Mutating an antibody Fv against a bacterial microcompartment protein

The surface this Fv covers centres on a short loop bearing an aspartate, flanked by helices that present lysines and arginines. It belongs to a bacterial microcompartment domain-containing protein from Eubacteriaceae. All structures and binding effects here are computed rather than measured, and may be mistaken.

Target: MKVKYQFISNPDSNTVRLVQGRMRPAERKRMEEGQMPDFGAFLLIQGTIPEMIQAADISVKASDVVSFELVGNCPQSFITIVIAGKIRSVQTALKAVLAARDNRTDDILGSFA

Starting Fv: VH: QVQLQESGPGLVKPSETLSLTCTVSGFSMTGAIIHWVRQAPGKGLEWLGVILDTGTTVYNTPFTSRLTISVDTSKNQFSLKLSSVTAADTAVYYCARSDDGYLDHWGQGTLVTVSS VL: EIVLTQSPDFQSVTPKEKVTITCRASQSVVENLHWYQQKPDQSPKLLIKHASELESGIPSRFSGSGSGTDFTLTINSLEAEDAATYYCQQSEQRPVTFGQGTKLEIK

Computed backbone of the complex, before any changes:
Amino acid sequence: MKVKYQFISNPDSNTVRLVQGRMRPAERKRMEEGQMPDFGAFLLIQGTIPEMIQAADISVKASDVVSFELVGNCPQSFITIVIAGKIRSVQTALKAVLAARDNRTDDILGSFA
Amino acid sequence: QVQLQESGPGLVKPSETLSLTCTVSGFSMTGAIIHWVRQAPGKGLEWLGVILDTGTTVYNTPFTSRLTISVDTSKNQFSLKLSSVTAADTAVYYCARSDDGYLDHWGQGTLVTVSS
Amino acid sequence: EIVLTQSPDFQSVTPKEKVTITCRASQSVVENLHWYQQKPDQSPKLLIKHASELESGIPSRFSGSGSGTDFTLTINSLEAEDAATYYCQQSEQRPVTFGQGTKLEIK
């Protein structure tokens, strides 16, 4: 099953504001107060809660990126996360997420290495 | 100006725990990513692990049972503990900040000698 | 894990000559390979990021090239101050890995 995602390079300032407007207030405040990684790219990934929690974890462990949820209603109860950072770091995170999904066996839990 | 400074005891006895602190300044702790790298005398660079400001860590495989890396954002400090040390753990220990995969700022390093 | 193999391990060179150091990755790191210079008793210093991007403040005689598995650091017209050990590092996968180092000395 293919992961639904969109990769946005060098986002326009209005695009950044759309993303920021859907962040939880505490996370938006955290990003505004720090020297966050450049928003050279956004990776928007959508799926079930377990899938997106795992994708966020893989991403922040694989490269120099931040992750956060985009808040909003989805009729199918999916959630959207954003992986943000410089373009190359976000590309590395995407590769790690896709590699983990390619190795997943839906019939077998717990190839736990 | 970005600065990192390692500190800790220069001599540690075998089987004891090596404890180091990296004090940082000149950048925000929010979103900070700090690596620990060591170098045995006359040898190459060995990556130990990385920590995010949130406390998330990734350790190099040989060290997963002995290494603990932590952060105290209120003190601008990152800490390293390496348990059950031997002479093989004698090295200069560096902390370094990463940006987009590369380590752009390094501390001066601190030599830790493991000896009886 | 990705193994980085540098060549040569050691090179004795004459000032003003061109020096080439290679780094080979055991699998593709795309362009996520970086070069460091380490002089005796000093911390490593970033020279080249992402295969070919010169770090600010680094002399233009340093350059980098390559992608995938084969990378090159070049010093055009070596100067005495360039005597150091050079390391490559990849950021494509964690654990982060370094090459074994290349020591340059002045004849």

Numbering runs sequentially along each chain, not by an antibody scheme. Antibody residues are marked heavy or light. Each mutant is built on the reference, the best design so far, which is initially the starting Fv.

1. With the reference as the baseline, heavy T54G sharply lowers predicted affinity. The threonine, in CDR-H2, only grazes target R30, yet the mutant has no reliable binding pose. So light a contact does not explain the loss; glycine may loosen the loop that holds heavy D53 in a salt bridge with the same arginine.

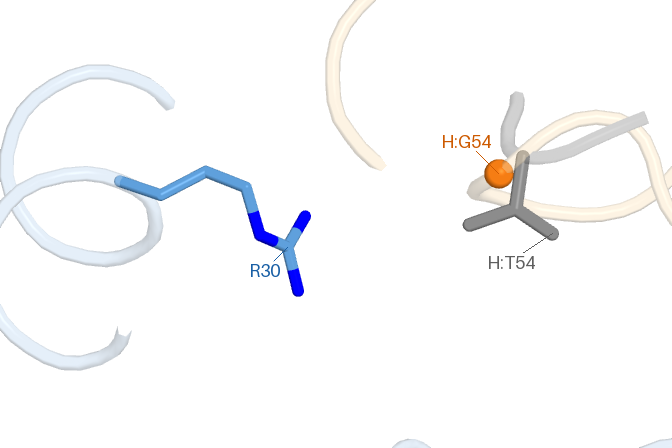
Heavy T54G near target R30, with the old side chain gray, the new one orange and target residues blue, as in all close-ups. Each close-up shows one of several predicted models, with close polar atoms joined by dashes; the text goes by what most predictions agree on, which may be fewer bonds.

2. With heavy I33N, modelled binding comes out far weaker than for the reference. The CDR-H1 isoleucine rests against target D64, the central aspartate, while the mutant cannot be placed with confidence. Asparagine probably gives up nonpolar packing without offering a complementary charge in return.

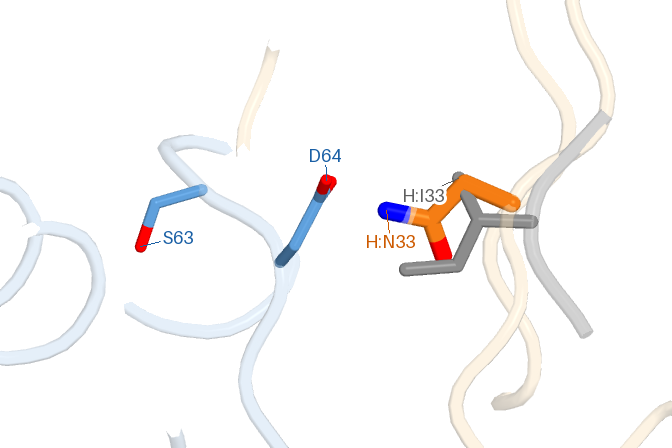
Heavy I33N laid onto the earlier design's pose, with target S63 and D64.

3. The predicted interaction between the target and the heavy I33R mutant benefits. Arginine keeps the packing against target D64, adds a salt bridge to it and hydrogen-bonds to the backbone of target V65, although light R94 loses its packing against target S63. A long, positive side chain appears to suit this acidic spot. Heavy I33R enters the reference.

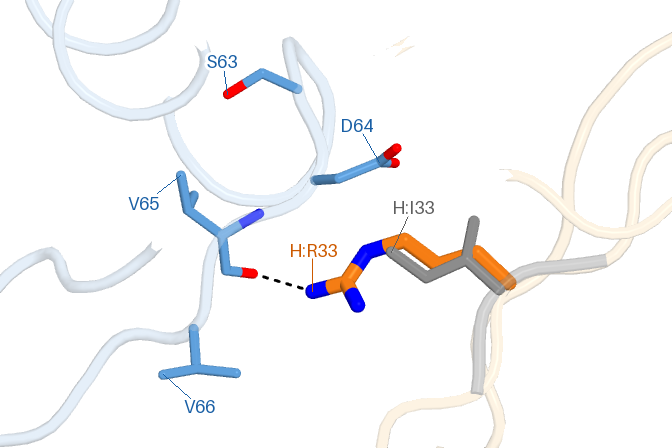
Heavy I33R with target S63, D64, V65 and V66.

4. Relative to the reference, light H50V greatly lowers computed affinity. The CDR-L2 histidine lies against target R88, which also forms salt bridges with light E31 and E53. No dependable pose emerges with valine, whose short, branched side chain may be a poor substitute for a flat ring beside the arginine.

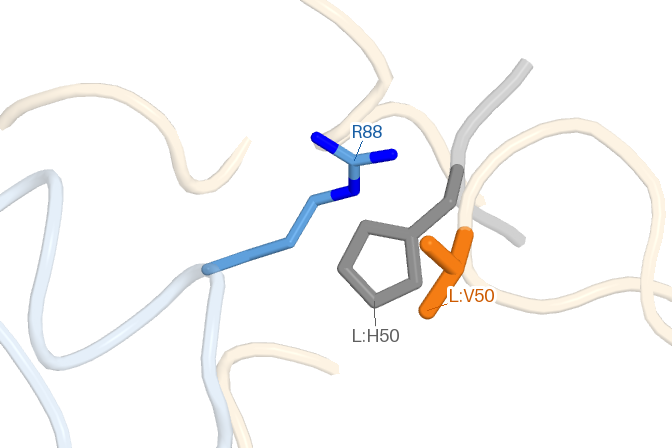
Light H50V with target R88.

5. With heavy A32L, binding is predicted to be much weaker than for the reference. This CDR-H1 alanine has no lasting contact with the target, and the mutant has no trustworthy pose, so contacts leave the result unexplained. Leucine may crowd the loop and displace neighbouring heavy R33.

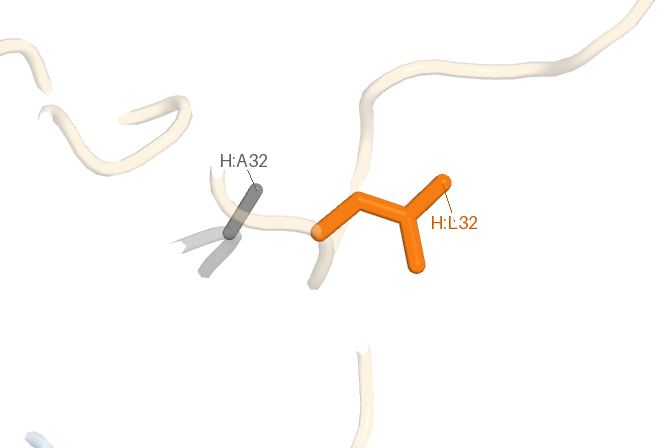
Heavy A32L, with no target residue close enough to be drawn.

6. The modelled interaction with the target benefits from heavy G101N. Glycine in CDR-H3 offers only a hydrogen bond from its backbone to target D64. Asparagine retains this, hydrogen-bonds to target S63, S89 and the D64 backbone, and fits against S63 and D64. Its amide can both donate and accept hydrogen bonds, which likely suits this polar patch. The mutation is carried forward.

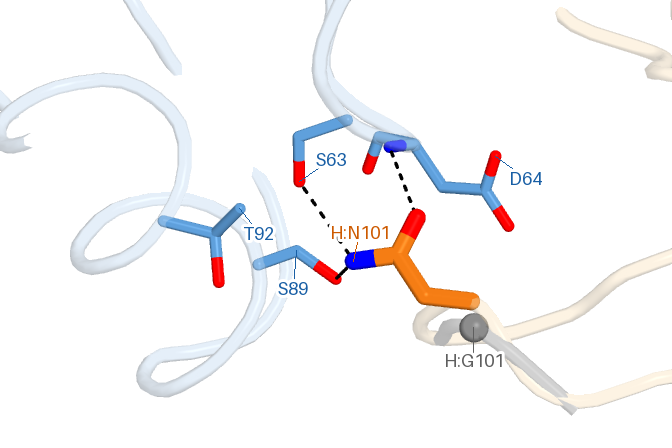
Heavy G101N with target S63, D64, S89 and T92.

7. Against the reference, light H50E steeply lowers predicted affinity. Histidine's packing against target R88 gives way to an uncertain pose, even though glutamate could in principle pair with arginine. Light E31 and E53 already do so, and another acid may repel them. Since valine also fares badly, loss of the ring is a plausible shared cause.

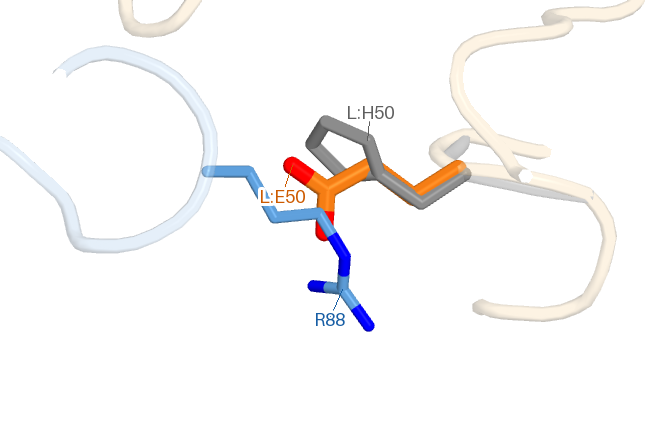
Light H50E laid onto the earlier design's pose, with target R88.

8. With heavy N101T, computed binding comes out far weaker than for the reference. Asparagine links target S63, D64 and S89, whereas the threonine mutant finds no convincing placement. Polarity alone seems insufficient: threonine is shorter, branches near the backbone and probably cannot span the same partners.

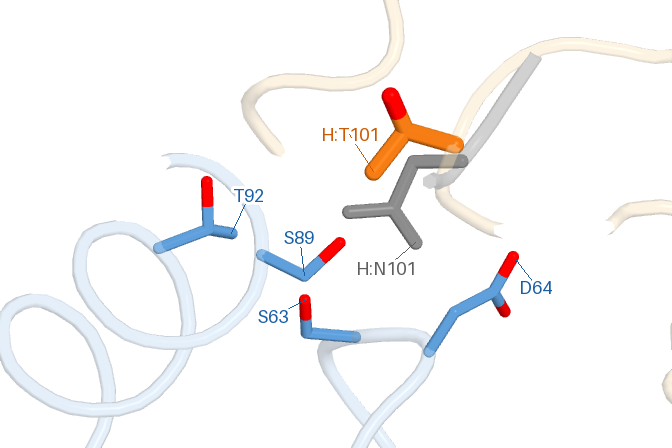
Heavy N101T laid onto the earlier design's pose, with target S63, D64, S89 and T92.

9. The predicted interaction suffers badly with the reversion heavy R33I. Isoleucine cannot supply arginine's salt bridge to target D64 or a side-chain hydrogen bond to the target V65 backbone, and the complex becomes uncertain. Those bonds appear important in this reference, though they do not fully explain the result, since the starting Fv has a defined pose with isoleucine.

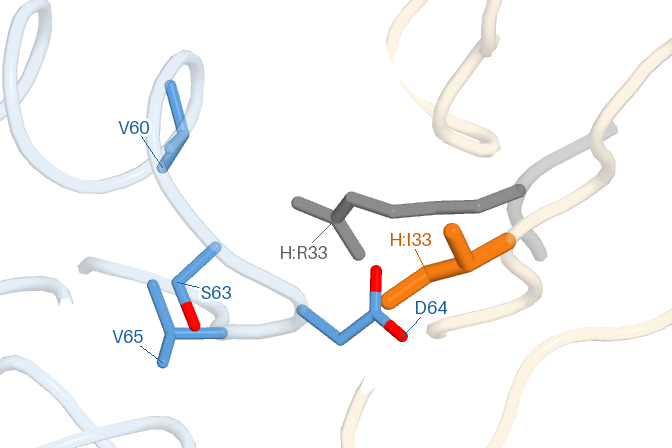
Heavy R33I with target V60, S63, D64 and V65.

10. With the reference as the baseline, light N32A greatly lowers expected affinity. The CDR-L1 asparagine only brushes target R88 and T92, but alanine leaves the Fv without a reliable pose. These faint contacts do not account for the drop; the asparagine may help position nearby side chains.

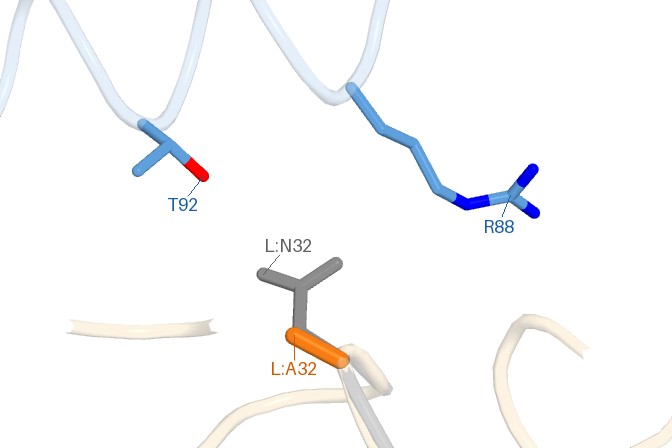
Light N32A laid onto the earlier design's pose, with target R88 and T92.

11. With heavy L52K, predicted binding comes out stronger than for the reference. The CDR-H2 leucine leans on target V60; lysine instead hydrogen-bonds to the backbone of target V60, S63 and V65, whose carbonyl oxygens likely make a good site for its ammonium group. Heavy T56 gains packing against target V60, and light R94 against target S63, while heavy R33 loses its salt bridge to target D64 and its bond to V65. This mutant becomes the reference.

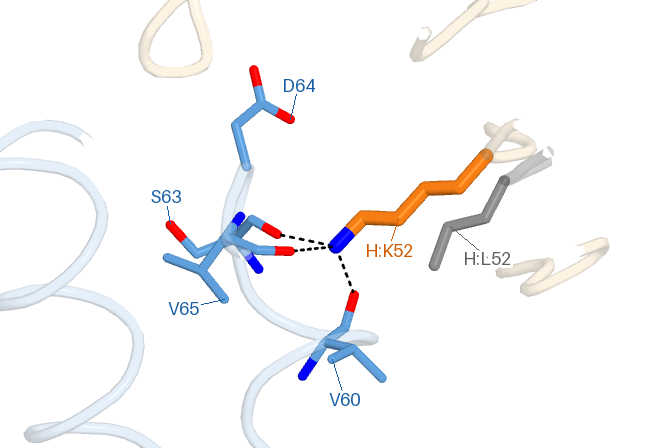
Heavy L52K with target V60, S63, D64 and V65.

12. The computed interaction between the target and the heavy G31Y mutant benefits. Glycine at this CDR-H1 position makes no persistent contact. Tyrosine nestles against target R30, M31, G34, F39 and V66 and hydrogen-bonds to the M31 backbone, while heavy T30 picks up packing against target G34. The ring seems to cover a largely nonpolar patch that glycine cannot reach. Heavy G31Y is kept.

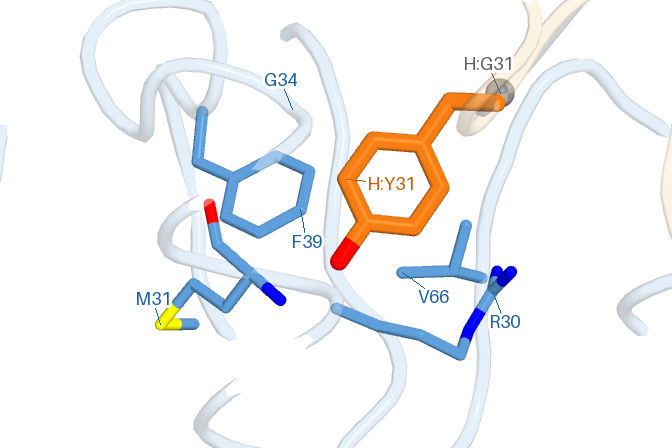
Heavy G31Y with target R30, M31, G34, F39 and V66.

13. Relative to the reference, light R94S lowers modelled affinity. The CDR-L3 arginine forms a salt bridge with target D64, hydrogen-bonds to the target K61 backbone and lies along target A62 and S63. Serine holds no stable contact, presumably because it lacks both the reach and the charge.

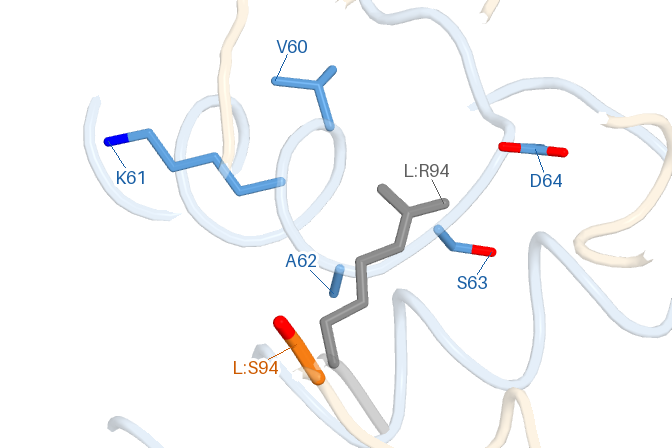
Light R94S with target V60, K61, A62, S63 and D64.

14. With heavy S98A, predicted binding comes out far weaker than for the reference. The CDR-H3 serine hydrogen-bonds to target D64, which alanine scarcely reaches. Heavy Y31 also loses packing against target G34 and F39, and heavy N101 against target S63. Only a hydroxyl is removed, suggesting that its bond helps seat the wider interface.

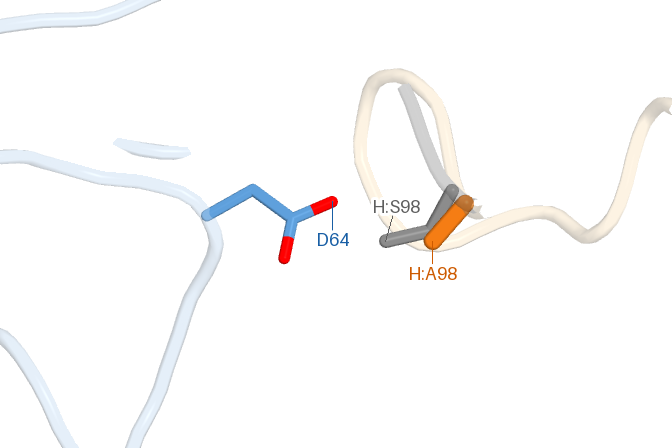
Heavy S98A with target D64.

15. The modelled interaction suffers severely with heavy S98N. Although polar, asparagine replaces serine's hydrogen bond with only a glancing contact to target D64. Heavy R33 regains its salt bridge to that aspartate but loses a hydrogen bond to its backbone; heavy Y31 comes off target F39, and heavy T56 off target V60. The larger amide probably shifts the fit.

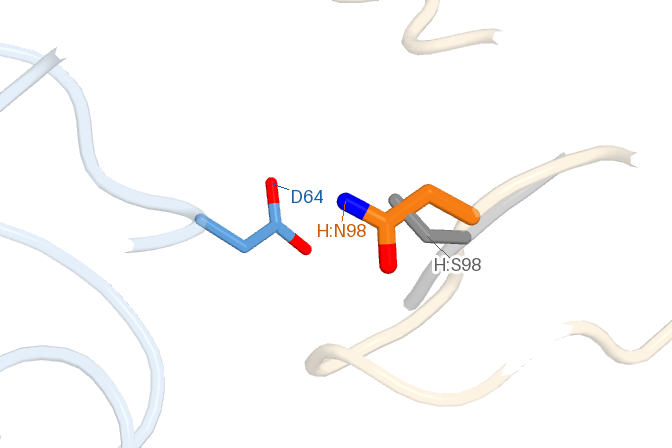
Heavy S98N with target D64.

16. Against the reference, heavy S98Y sharply lowers computed affinity. Where serine bonds to target D64, tyrosine yields no credible pose. It keeps a hydroxyl, but at the far end of a ring that is likely too bulky for this site.

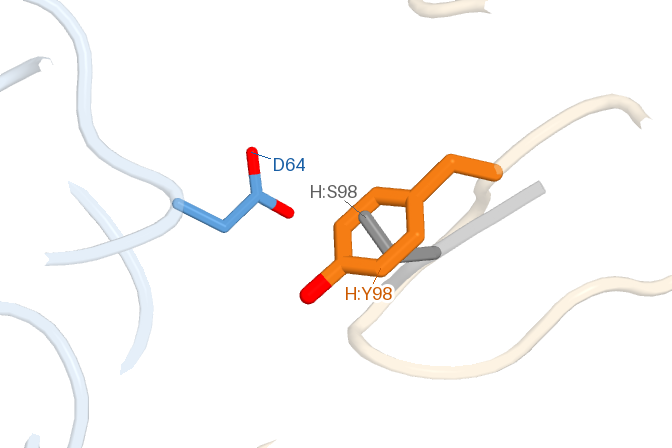
Heavy S98Y with target D64.

17. With heavy S98R, binding is expected to be much weaker than for the reference. Arginine might replace serine's hydrogen bond to target D64 with a salt bridge, yet the mutant has no well-defined placement. Together, the substitutions here suggest a need for both small size and a precisely placed hydroxyl.

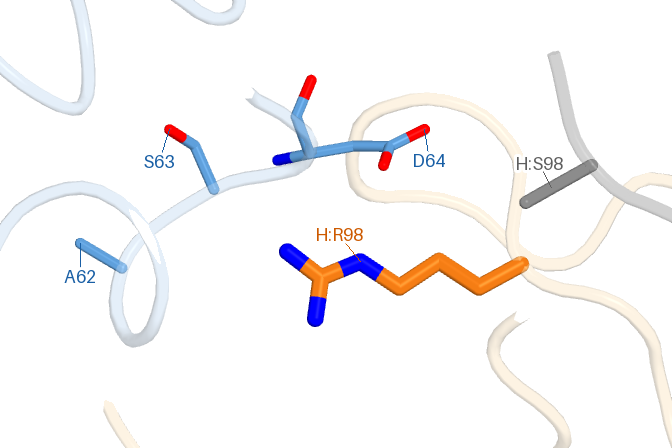
Heavy S98R with target A62, S63 and D64.

18. The predicted interaction is essentially unaffected when heavy R33I is made in the current reference. Arginine now rests against target D64 and hydrogen-bonds to its backbone; isoleucine keeps just the packing. The contrast with mutant 9 may arise because heavy K52 has taken over arginine's role at the target loop, although heavy Y31 has also arrived and their effects are not separated. The reference keeps heavy R33.

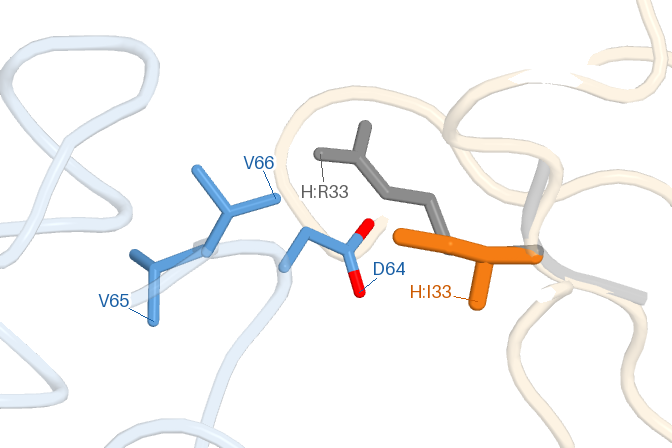
Heavy R33I with target D64, V65 and V66.

The best design carries heavy G31Y, I33R, L52K and G101N. It is predicted to bind far better than the starting Fv, with a confidently modelled interface.

Final Fv: VH: QVQLQESGPGLVKPSETLSLTCTVSGFSMTYARIHWVRQAPGKGLEWLGVIKDTGTTVYNTPFTSRLTISVDTSKNQFSLKLSSVTAADTAVYYCARSDDNYLDHWGQGTLVTVSS VL: EIVLTQSPDFQSVTPKEKVTITCRASQSVVENLHWYQQKPDQSPKLLIKHASELESGIPSRFSGSGSGTDFTLTINSLEAEDAATYYCQQSEQRPVTFGQGTKLEIK

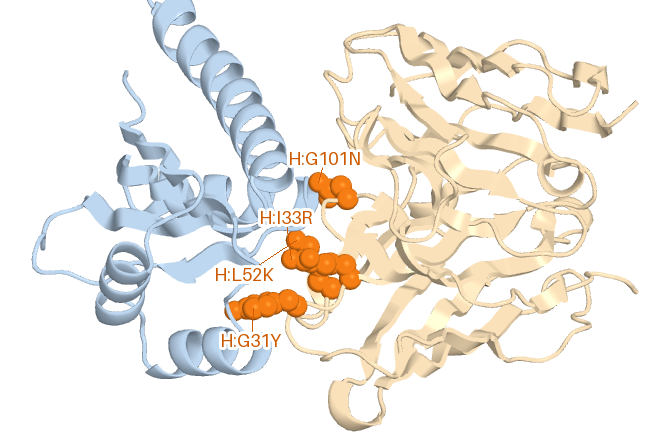
The whole final complex, with the target pale blue, the binder pale orange and side chains that differ from the start as orange spheres.

The predictions favor a binder that surrounds target D64 and its loop with well-fitted polar groups: a small hydroxyl at heavy S98, an amide at heavy N101, and long, positive side chains at heavy K52 and light R94. Arginine at heavy 33 helps early, but isoleucine does about as well once heavy K52 and Y31 are present. To one side, the aromatic heavy Y31 covers the patch around target M31, F39 and V66. To the other, the ring of light H50 is preferred over valine or glutamate against target R88. Acids at heavy D53 and D99 and light E31, E53 and E92 pair with the target's basic rim, though no mutant tests them.

The predictions disfavor enlarging heavy S98 or removing its hydroxyl, shortening heavy N101 or light R94, placing asparagine at heavy 33, and adding a complementary charge without regard to fit. They also favor preserving heavy A32, heavy T54 and light N32, where the substitutions tried are costly despite little direct contact with the target.